# A minibinder against ribosomal protein bL21

The target was large ribosomal subunit protein bL21, from Bacteria candidate phyla.

Target sequence: MFAVVDMKGFQERVSEGQKIRIPRLKEETGAKVVFEQVLLLSKDSAVTVGTPTVAGASVEAKVLEHTRGDKIRVVKQRRRKRYRRVKGHRQEYTEIEIVKIAV

Starting binder sequence: GELLKKIRKLKREFRAIRRAFRTIFRKIARRMREVDKAGGSKRAKERIRKQRRMYERVFRIVSDDDEEQIEEVEEAARHQ

Predicted complex (target, then binder):
Amino acid sequence: MFAVVDMKGFQERVSEGQKIRIPRLKEETGAKVVFEQVLLLSKDSAVTVGTPTVAGASVEAKVLEHTRGDKIRVVKQRRRKRYRRVKGHRQEYTEIEIVKIAV
Amino acid sequence: GELLKKIRKLKREFRAIRRAFRTIFRKIARRMREVDKAGGSKRAKERIRKQRRMYERVFRIVSDDDEEQIEEVEEAARHQ
């Protein structure tokens, strides 16, 4: 059983028990988040495609942690002046666990 | 054994997805023809095109993931 969910403009295929990384959410670690914008649901080879969403369907997830993407650590062979570098831009992410796909 | 069962299950799922989307795309094509026949506005046509693009994105997401999963299981079977 899986679903395709629209998470504030980010679309992702999800299954129960799956851990995924998405753009940073406001909720704190341990919080439950519910996504109601289910675009597709597949269960036991029965596929429901939303028009635009599948009515009555939702995905419950738990926030596991907030992380930043890796910044590029180019060791410029400036020979030791690393700490004077201007910091690179980092993308922020939230790792969530898909707890339940409700219909 | 177990890998073959997994492959068959994934292929059944992929076929079901293709059927569902084929139906949706046929309905969208019918709606566009009806709007054209009725002399529909630019805005009405744009709404249908937007809906089609959304379904195309979803179809691509699920199709790419299914193909990737099938490839992984078939690769694993070759190395047993």

Every structure and every statement about binding here came from computation, and none was measured in an experiment.

## The binder's helices and the target's Val47 to Gly50 stretch

Trial 1 made the swap p.Ile28Leu in the binder's helix 1, and predicted affinity stayed about the same. Neither isoleucine nor leucine held a steady contact with the target. The two are hydrophobic isomers that differ in where the side chain branches, and that difference seemed to matter little here. The starting design remained the parent, meaning the best design so far and the one on which the next trial was built.

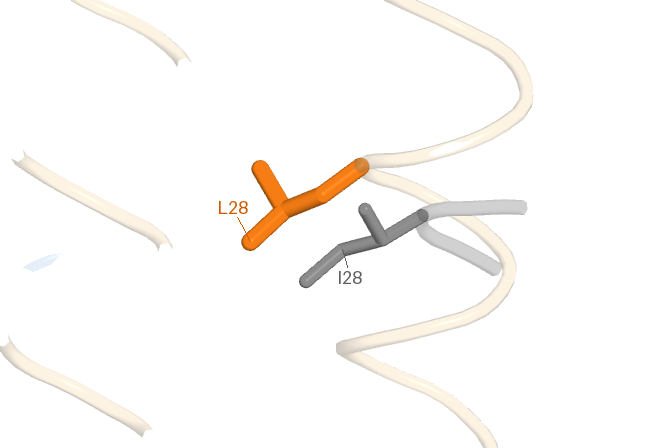
The binder's p.Ile28Leu swap has no target residue near enough to draw, and in these close-ups the old side chain is gray, the new one orange and target residues blue. Throughout, dashed lines are the polar contacts of just the one model drawn; some don't hold up in repeat predictions, and the text doesn't count them.

In trial 2, p.Tyr55His in helix 2 was predicted to strengthen binding. Tyrosine had packed against the target's Val49 and Gly50 and made a hydrogen bond to the Gly50 backbone. Histidine kept the hydrogen bond but gave up the packing, so the gain did not come from added contact. Possibly the smaller ring reached the backbone with less crowding, as glycine has no side chain to shield it. His55 was carried forward.

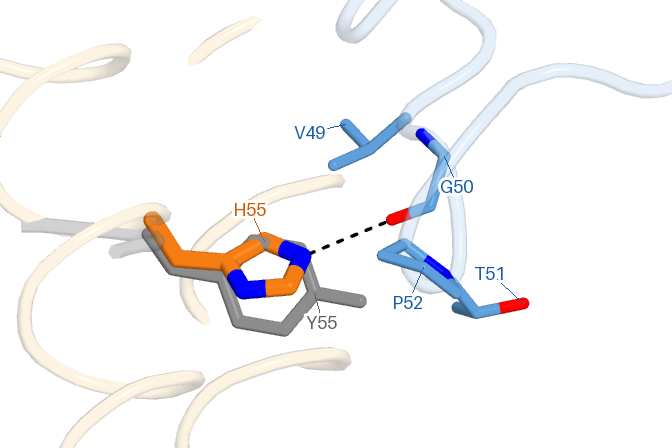
The p.Tyr55His swap is shown with target residues Val49, Gly50, Thr51 and Pro52.

Trial 3 tested p.Ala20Gln in helix 1, and the modelled interaction got weaker. Alanine had rested against the target's Val47. Glutamine still did so and added a hydrogen bond to that residue's backbone. Elsewhere, the binder's Arg57 came to pack on target Gln11, while its Asp66 lost a salt bridge to target Arg13. One reading is that the longer side chain nudged the helices out of register with the target, at a cost the new hydrogen bond could not repay. The parent kept Ala20.

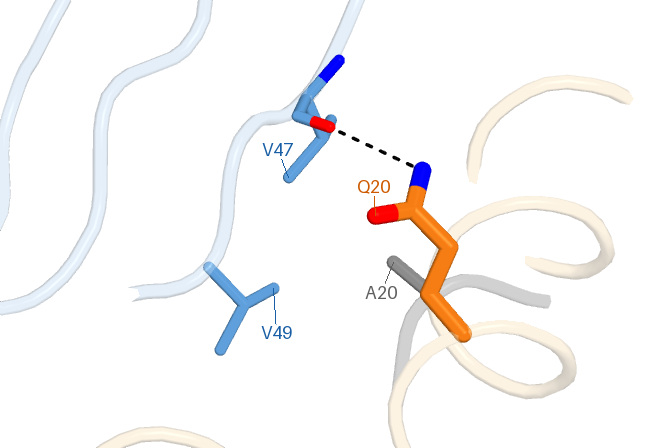
The p.Ala20Gln swap is shown beside the target's Val47 and Val49.

## The target's loops and the start of helix 1

With p.Gln51Leu in helix 2, trial 4 left predicted binding essentially unchanged. Glutamine had only brushed the target's Thr51, whereas leucine packed against Pro52, and the binder's Met54 also picked up contact with that proline. A proline ring is a natural partner for a nonpolar side chain, but the added packing on this loop brought no clear benefit. The swap was not kept.

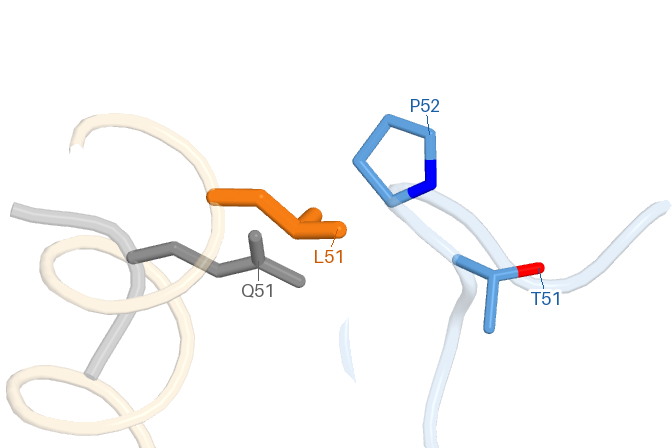
The p.Gln51Leu swap is shown with Thr51 and Pro52 of the target.

Trial 5, p.Arg12Lys in helix 1, was computed to be neutral. Both side chains merely grazed Ser45 in a target loop. The positive charge was preserved, and arginine's guanidinium group apparently did nothing at this edge that lysine's amine could not. Arg12 stayed.

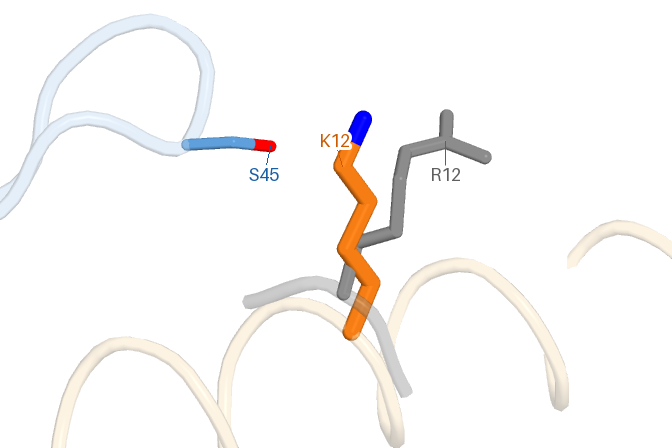
The p.Arg12Lys swap is shown near the target's Ser45.

Trial 6 introduced p.Ile7Leu early in helix 1, and predicted affinity rose. Neither residue had a lasting contact with the target, so the contacts did not explain the result. Leucine generally suits a helix better than the beta-branched isoleucine, and it may have improved the binder's own fold at this spot, although the same exchange at position 28 had made no difference. Leu7 joined His55 in the parent.

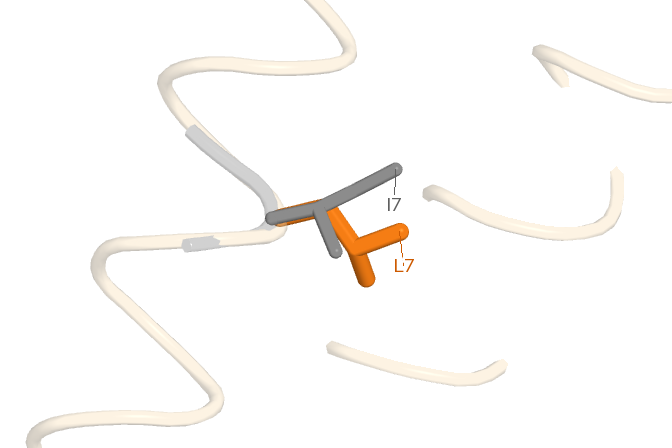
The p.Ile7Leu swap is shown with no target residue close enough to be drawn.

## The target's strand face and the Pro52 loop

In trial 7, p.Ile17Tyr in helix 1 was predicted to weaken binding by a large margin. Isoleucine had packed on the target's Val47, and tyrosine reached both Val47 and Phe2. Touching more of the target thus came with a much poorer result. The likely explanation is shape: a long, rigid ring may have been too big for a space that suited a compact aliphatic side chain, and its hydroxyl found no hydrogen-bond partner on the target. Ile17 was retained.

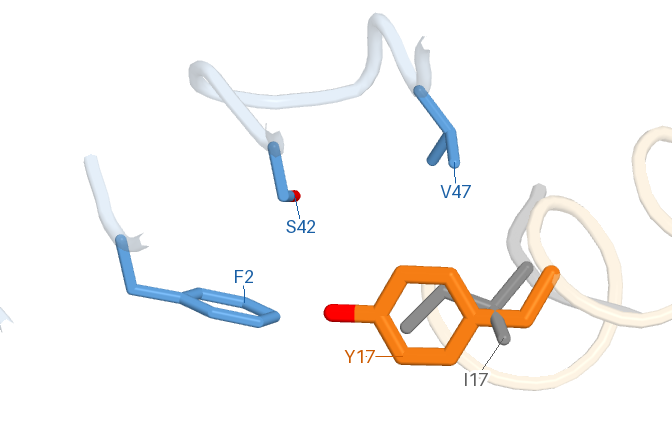
The p.Ile17Tyr swap is shown among target residues Phe2, Ser42 and Val47.

Trial 8 combined p.Ile48Val, p.Gln51Leu and p.Met54Gln in helix 2, and the modelled interaction got stronger. Binder position 48 had no steady target contact with either residue. At position 51, a glancing touch on target Thr51 became leucine packing on Thr51 and Pro52. At position 54, methionine had lain against target Leu39, while glutamine packed on Pro52 and hydrogen-bonded to its backbone. Elsewhere, the binder's Glu13 gained a salt bridge to target Arg13, and His55 lost its hydrogen bond to Gly50.

The new residues at 51 and 54 plausibly gave a better hold on the loop, with leucine covering nonpolar atoms and the glutamine amide meeting an exposed carbonyl. However, Leu51 alone had been neutral in trial 4, and no single swap could be credited. All three were carried forward.

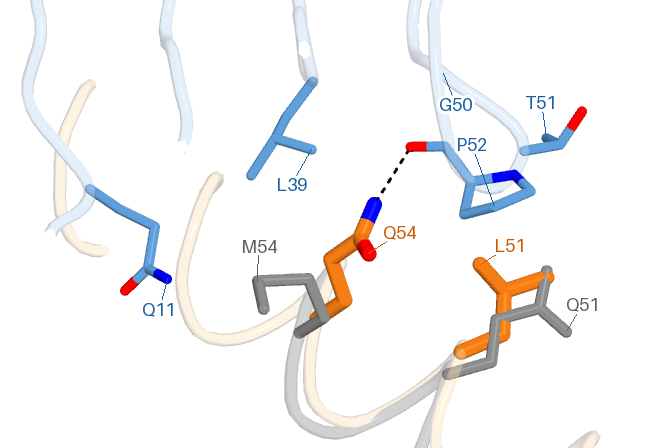
The p.Met54Gln and p.Gln51Leu swaps are shown with the target's Gln11, Leu39, Gly50, Thr51 and Pro52.

The swap in trial 9, p.Ile24Ala in helix 1, was computed to be favorable. Alanine packed on the target's Val49 just as isoleucine had, and the binder's His55 now packed on that valine too. A methyl group was evidently enough to keep the contact. Trimming the side chain may have let both helices settle closer around Val49, and alanine also favors a helical backbone. Ala24 entered the parent.

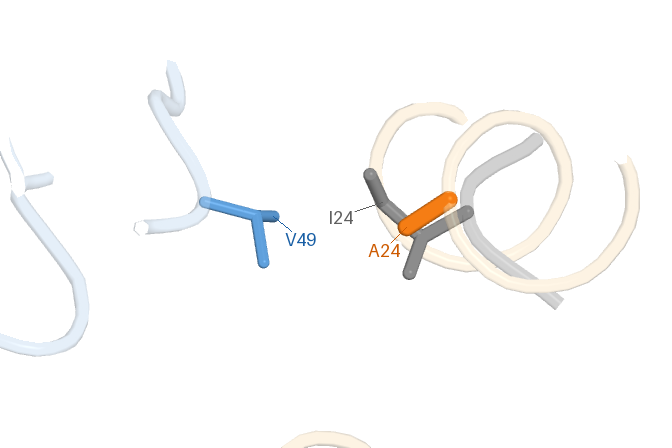
The p.Ile24Ala swap is shown against the target's Val49.

Predicted affinity rose with p.Asp66Phe, the helix 2 swap of trial 10. Aspartate had formed a salt bridge with the target's Arg13. Phenylalanine gave that up and packed against target Phe2, while the binder's Ile17 regained contact with Val47. The position may have preferred a bulky, uncharged residue because it lay next to a hydrophobic part of the target. Removing a charge from the binder's acidic run of Asp64 to Glu68 could also have eased repulsion within the helix. Phe66 was kept.

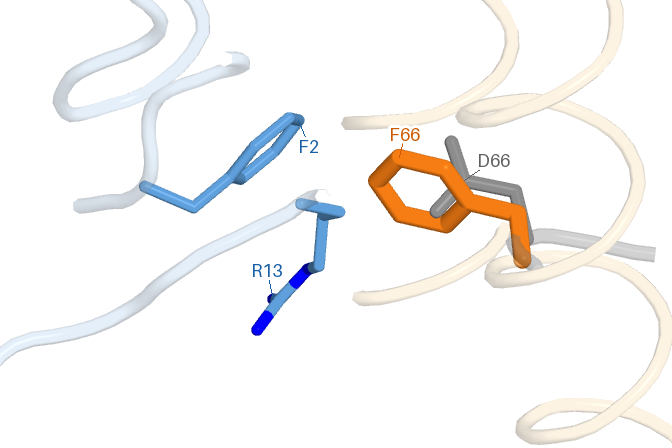
The p.Asp66Phe swap is shown with the target's Phe2 and Arg13.

## The rim of the interface

Trial 11 made p.Gln54Ile in helix 2, and the modelled interaction held steady. In the parent, glutamine packed on the target's Leu39 and Pro52 and hydrogen-bonded to the Pro52 backbone. Isoleucine preserved the packing but could not make the bond. Either that bond was worth little, or a more hydrophobic side chain made up for its loss. The parent kept Gln54.

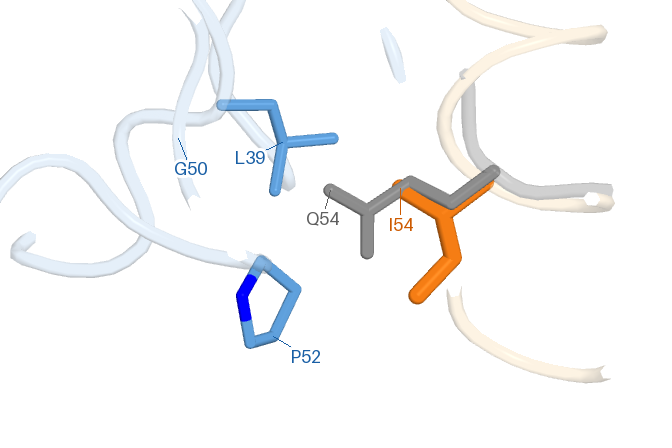
The p.Gln54Ile swap is shown with target residues Leu39, Gly50 and Pro52.

In trial 12, p.Ala16Asp in helix 1 made no real difference to predicted affinity. Alanine had packed on the target's Ser45, and aspartate only skimmed Ser45 and Val47. The site was probably open enough for the carboxylate to stay in water, where it neither helped nor interfered. Ala16 remained.

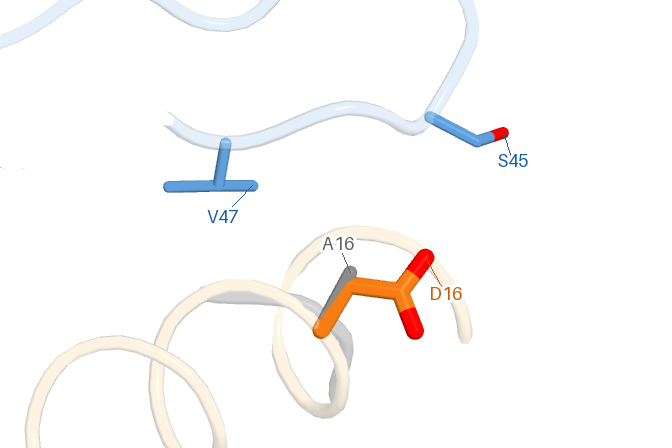
The p.Ala16Asp swap is shown near the target's Ser45 and Val47.

For p.Ile61Val in helix 2, trial 13 predicted binding on a par with the parent's. Isoleucine had packed against target Val4 and Gln11, whereas valine, one carbon shorter, made only faint contact with Gln11 and Arg13. That the packing could loosen without a clear penalty suggested it contributed modestly. The swap was dropped.

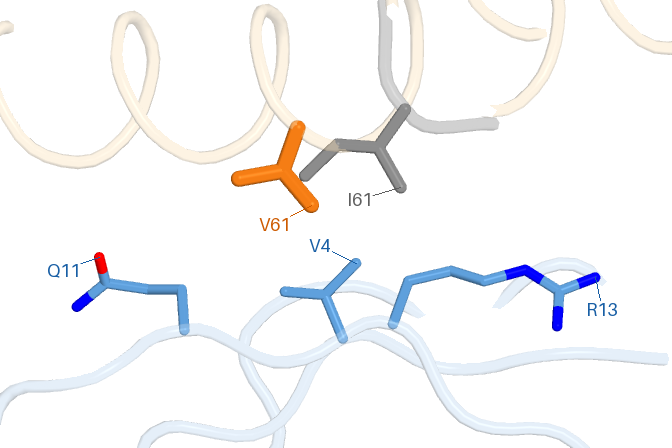
The p.Ile61Val swap is shown with the target's Val4, Gln11 and Arg13.

## Around the target's Phe2 and Asp44

Trial 14 tried p.Phe66Leu, and predicted affinity neither rose nor fell appreciably. Phenylalanine's packing on target Phe2 was lost, and leucine made no steady contact in its place, although the binder's Ile17 gained packing on target Leu40. Ring-to-ring contact was therefore unlikely to be the whole reason for the gain in trial 10. Replacing aspartate with a sizeable uncharged residue may have mattered more. Phe66 stayed in the parent.

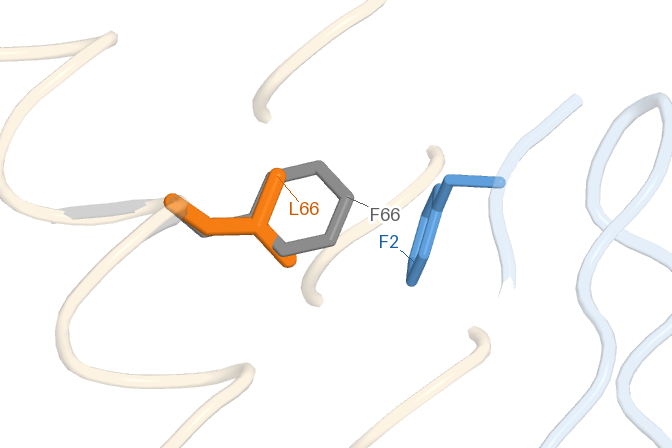
The p.Phe66Leu swap is shown beside the target's Phe2.

Trial 15 brought together p.Glu13Lys in helix 1 with p.His55Arg and p.Phe66Val in helix 2, and predicted affinity fell sharply. The binder's Glu13 had only grazed target Ser45, and lysine brushed Phe2, Ser42 and Asp44 without forming a salt bridge. His55 had lightly touched the target's Val49, Gly50 and Thr51, while arginine hydrogen-bonded to the Gly50 backbone. Val66 lost the packing on Phe2. Elsewhere, the binder's Ala16 came off Ser45, Leu51 came off Thr51, and Gln54 lost its hydrogen bond to Pro52.

Losses at both ends of the interface suggested that the whole binder had shifted. The long arginine, the charge reversal at position 13 and valine's poor helix propensity were all possible causes, and the trial could not separate them. None of the swaps was kept.

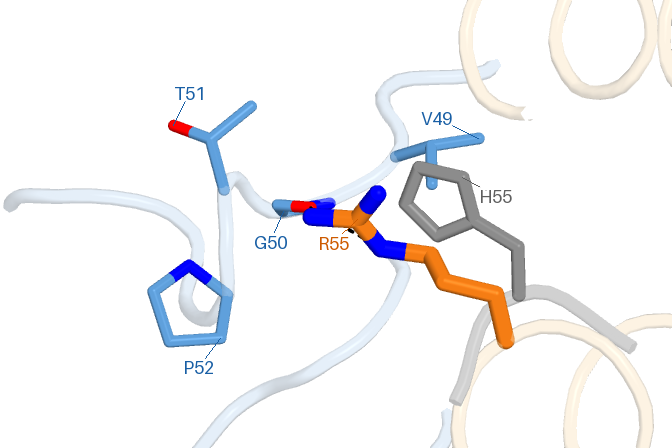
The p.His55Arg swap is shown with the target's Val49, Gly50, Thr51 and Pro52.

The p.Glu13Val swap of trial 16 left the modelled interaction about as strong as before. In place of glutamate's slight touch on target Ser45, valine packed on Asp44, and the binder's Lys9 gained a salt bridge to that aspartate. Such contacts at a probably water-exposed edge often yield little, since charged groups must shed water to make them. The parent kept Glu13.

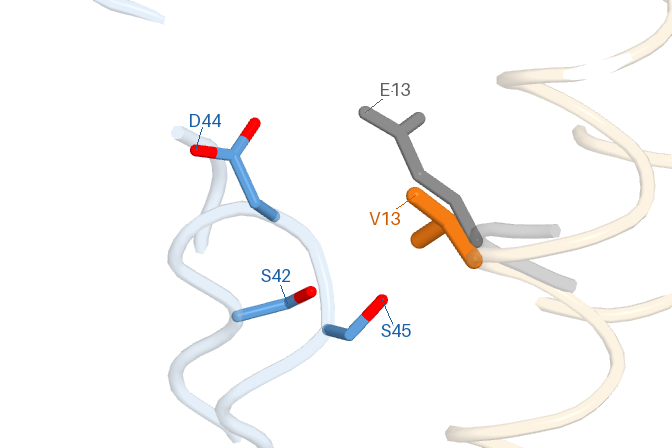
The p.Glu13Val swap is shown with target residues Ser42, Asp44 and Ser45.

Trial 17 tested p.Phe66Tyr, which was computed to be neither favorable nor unfavorable. Tyrosine packed on the target's Phe2 as phenylalanine had, and its hydroxyl added no bond to the target. This fitted a position that accepted several bulky, uncharged side chains. Phe66 was retained.

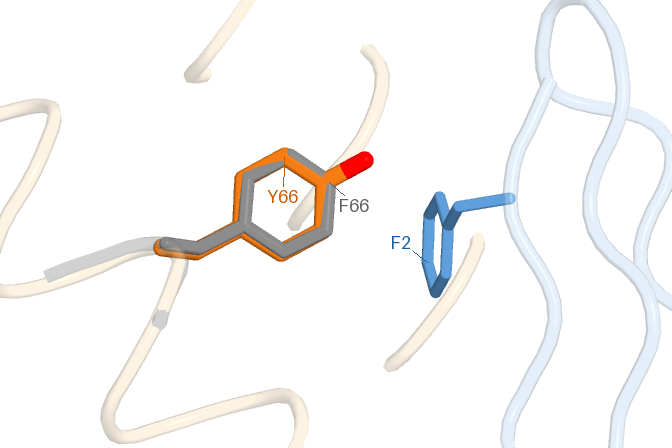
The p.Phe66Tyr swap is shown against the target's Phe2.

## The resulting design and the target's preferences

The best design overall was the parent established in trial 10, carrying p.Ile7Leu, p.Ile24Ala, p.Ile48Val, p.Gln51Leu, p.Met54Gln, p.Tyr55His and p.Asp66Phe. Its predicted binding was far stronger than that of the starting design, and its interface was modelled with confidence.

Final binder sequence: GELLKKLRKLKREFRAIRRAFRTAFRKIARRMREVDKAGGSKRAKERVRKLRRQHERVFRIVSDDFEEQIEEVEEAARHQ

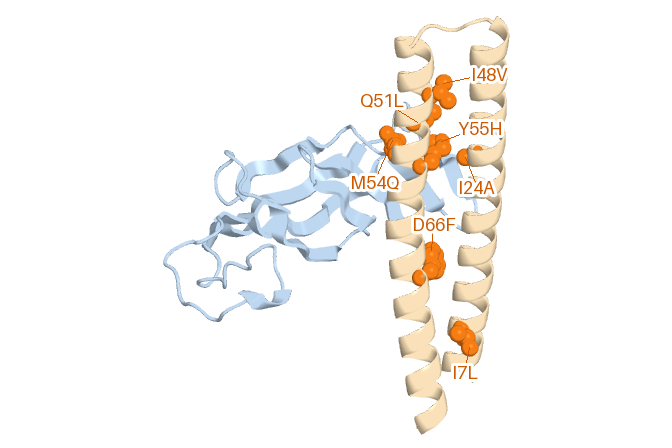
The whole final complex is shown with the target in pale blue, the binder in pale orange and the side chains that differ from the start as orange spheres.

The predictions favored a close, largely hydrophobic fit to the target's strands. From helix 1, binder Ile17 and Ala20 met target Val47, and Phe21 covered Leu40 and Val49. From helix 2, Val58 sat on target Val4, Leu39 and Leu40, and Val62 on Phe2. Phe21, Val58 and Val62 were never swapped, so their importance was inferred from contacts alone. Where the helices faced Val47 and Val49, the smaller option was preferred each time: isoleucine over tyrosine at 17, alanine over glutamine at 20, alanine over isoleucine at 24 and histidine over tyrosine at 55.

The edges were more permissive. The target's Pro52 loop was held by binder Leu51 and Gln54, with isoleucine predicted to serve equally at 54. Beside target Phe2, position 66 favored a bulky uncharged residue, and phenylalanine, tyrosine and leucine were about equivalent. Polar support came from binder Arg57, hydrogen-bonded to target Gln11, and Asp65, salt-bridged to target Arg13. Binder positions 12, 13, 16 and 61 tolerated the single swaps tried, and leucine was favored at 7 despite making no steady target contact.

The predictions argued against bulky side chains facing Val47, above all tyrosine at 17, and against combining Lys13, Arg55 and Val66. An extra hydrogen bond or salt bridge did not by itself raise predicted affinity, and side chains sized to fit the target's surface appeared to matter more.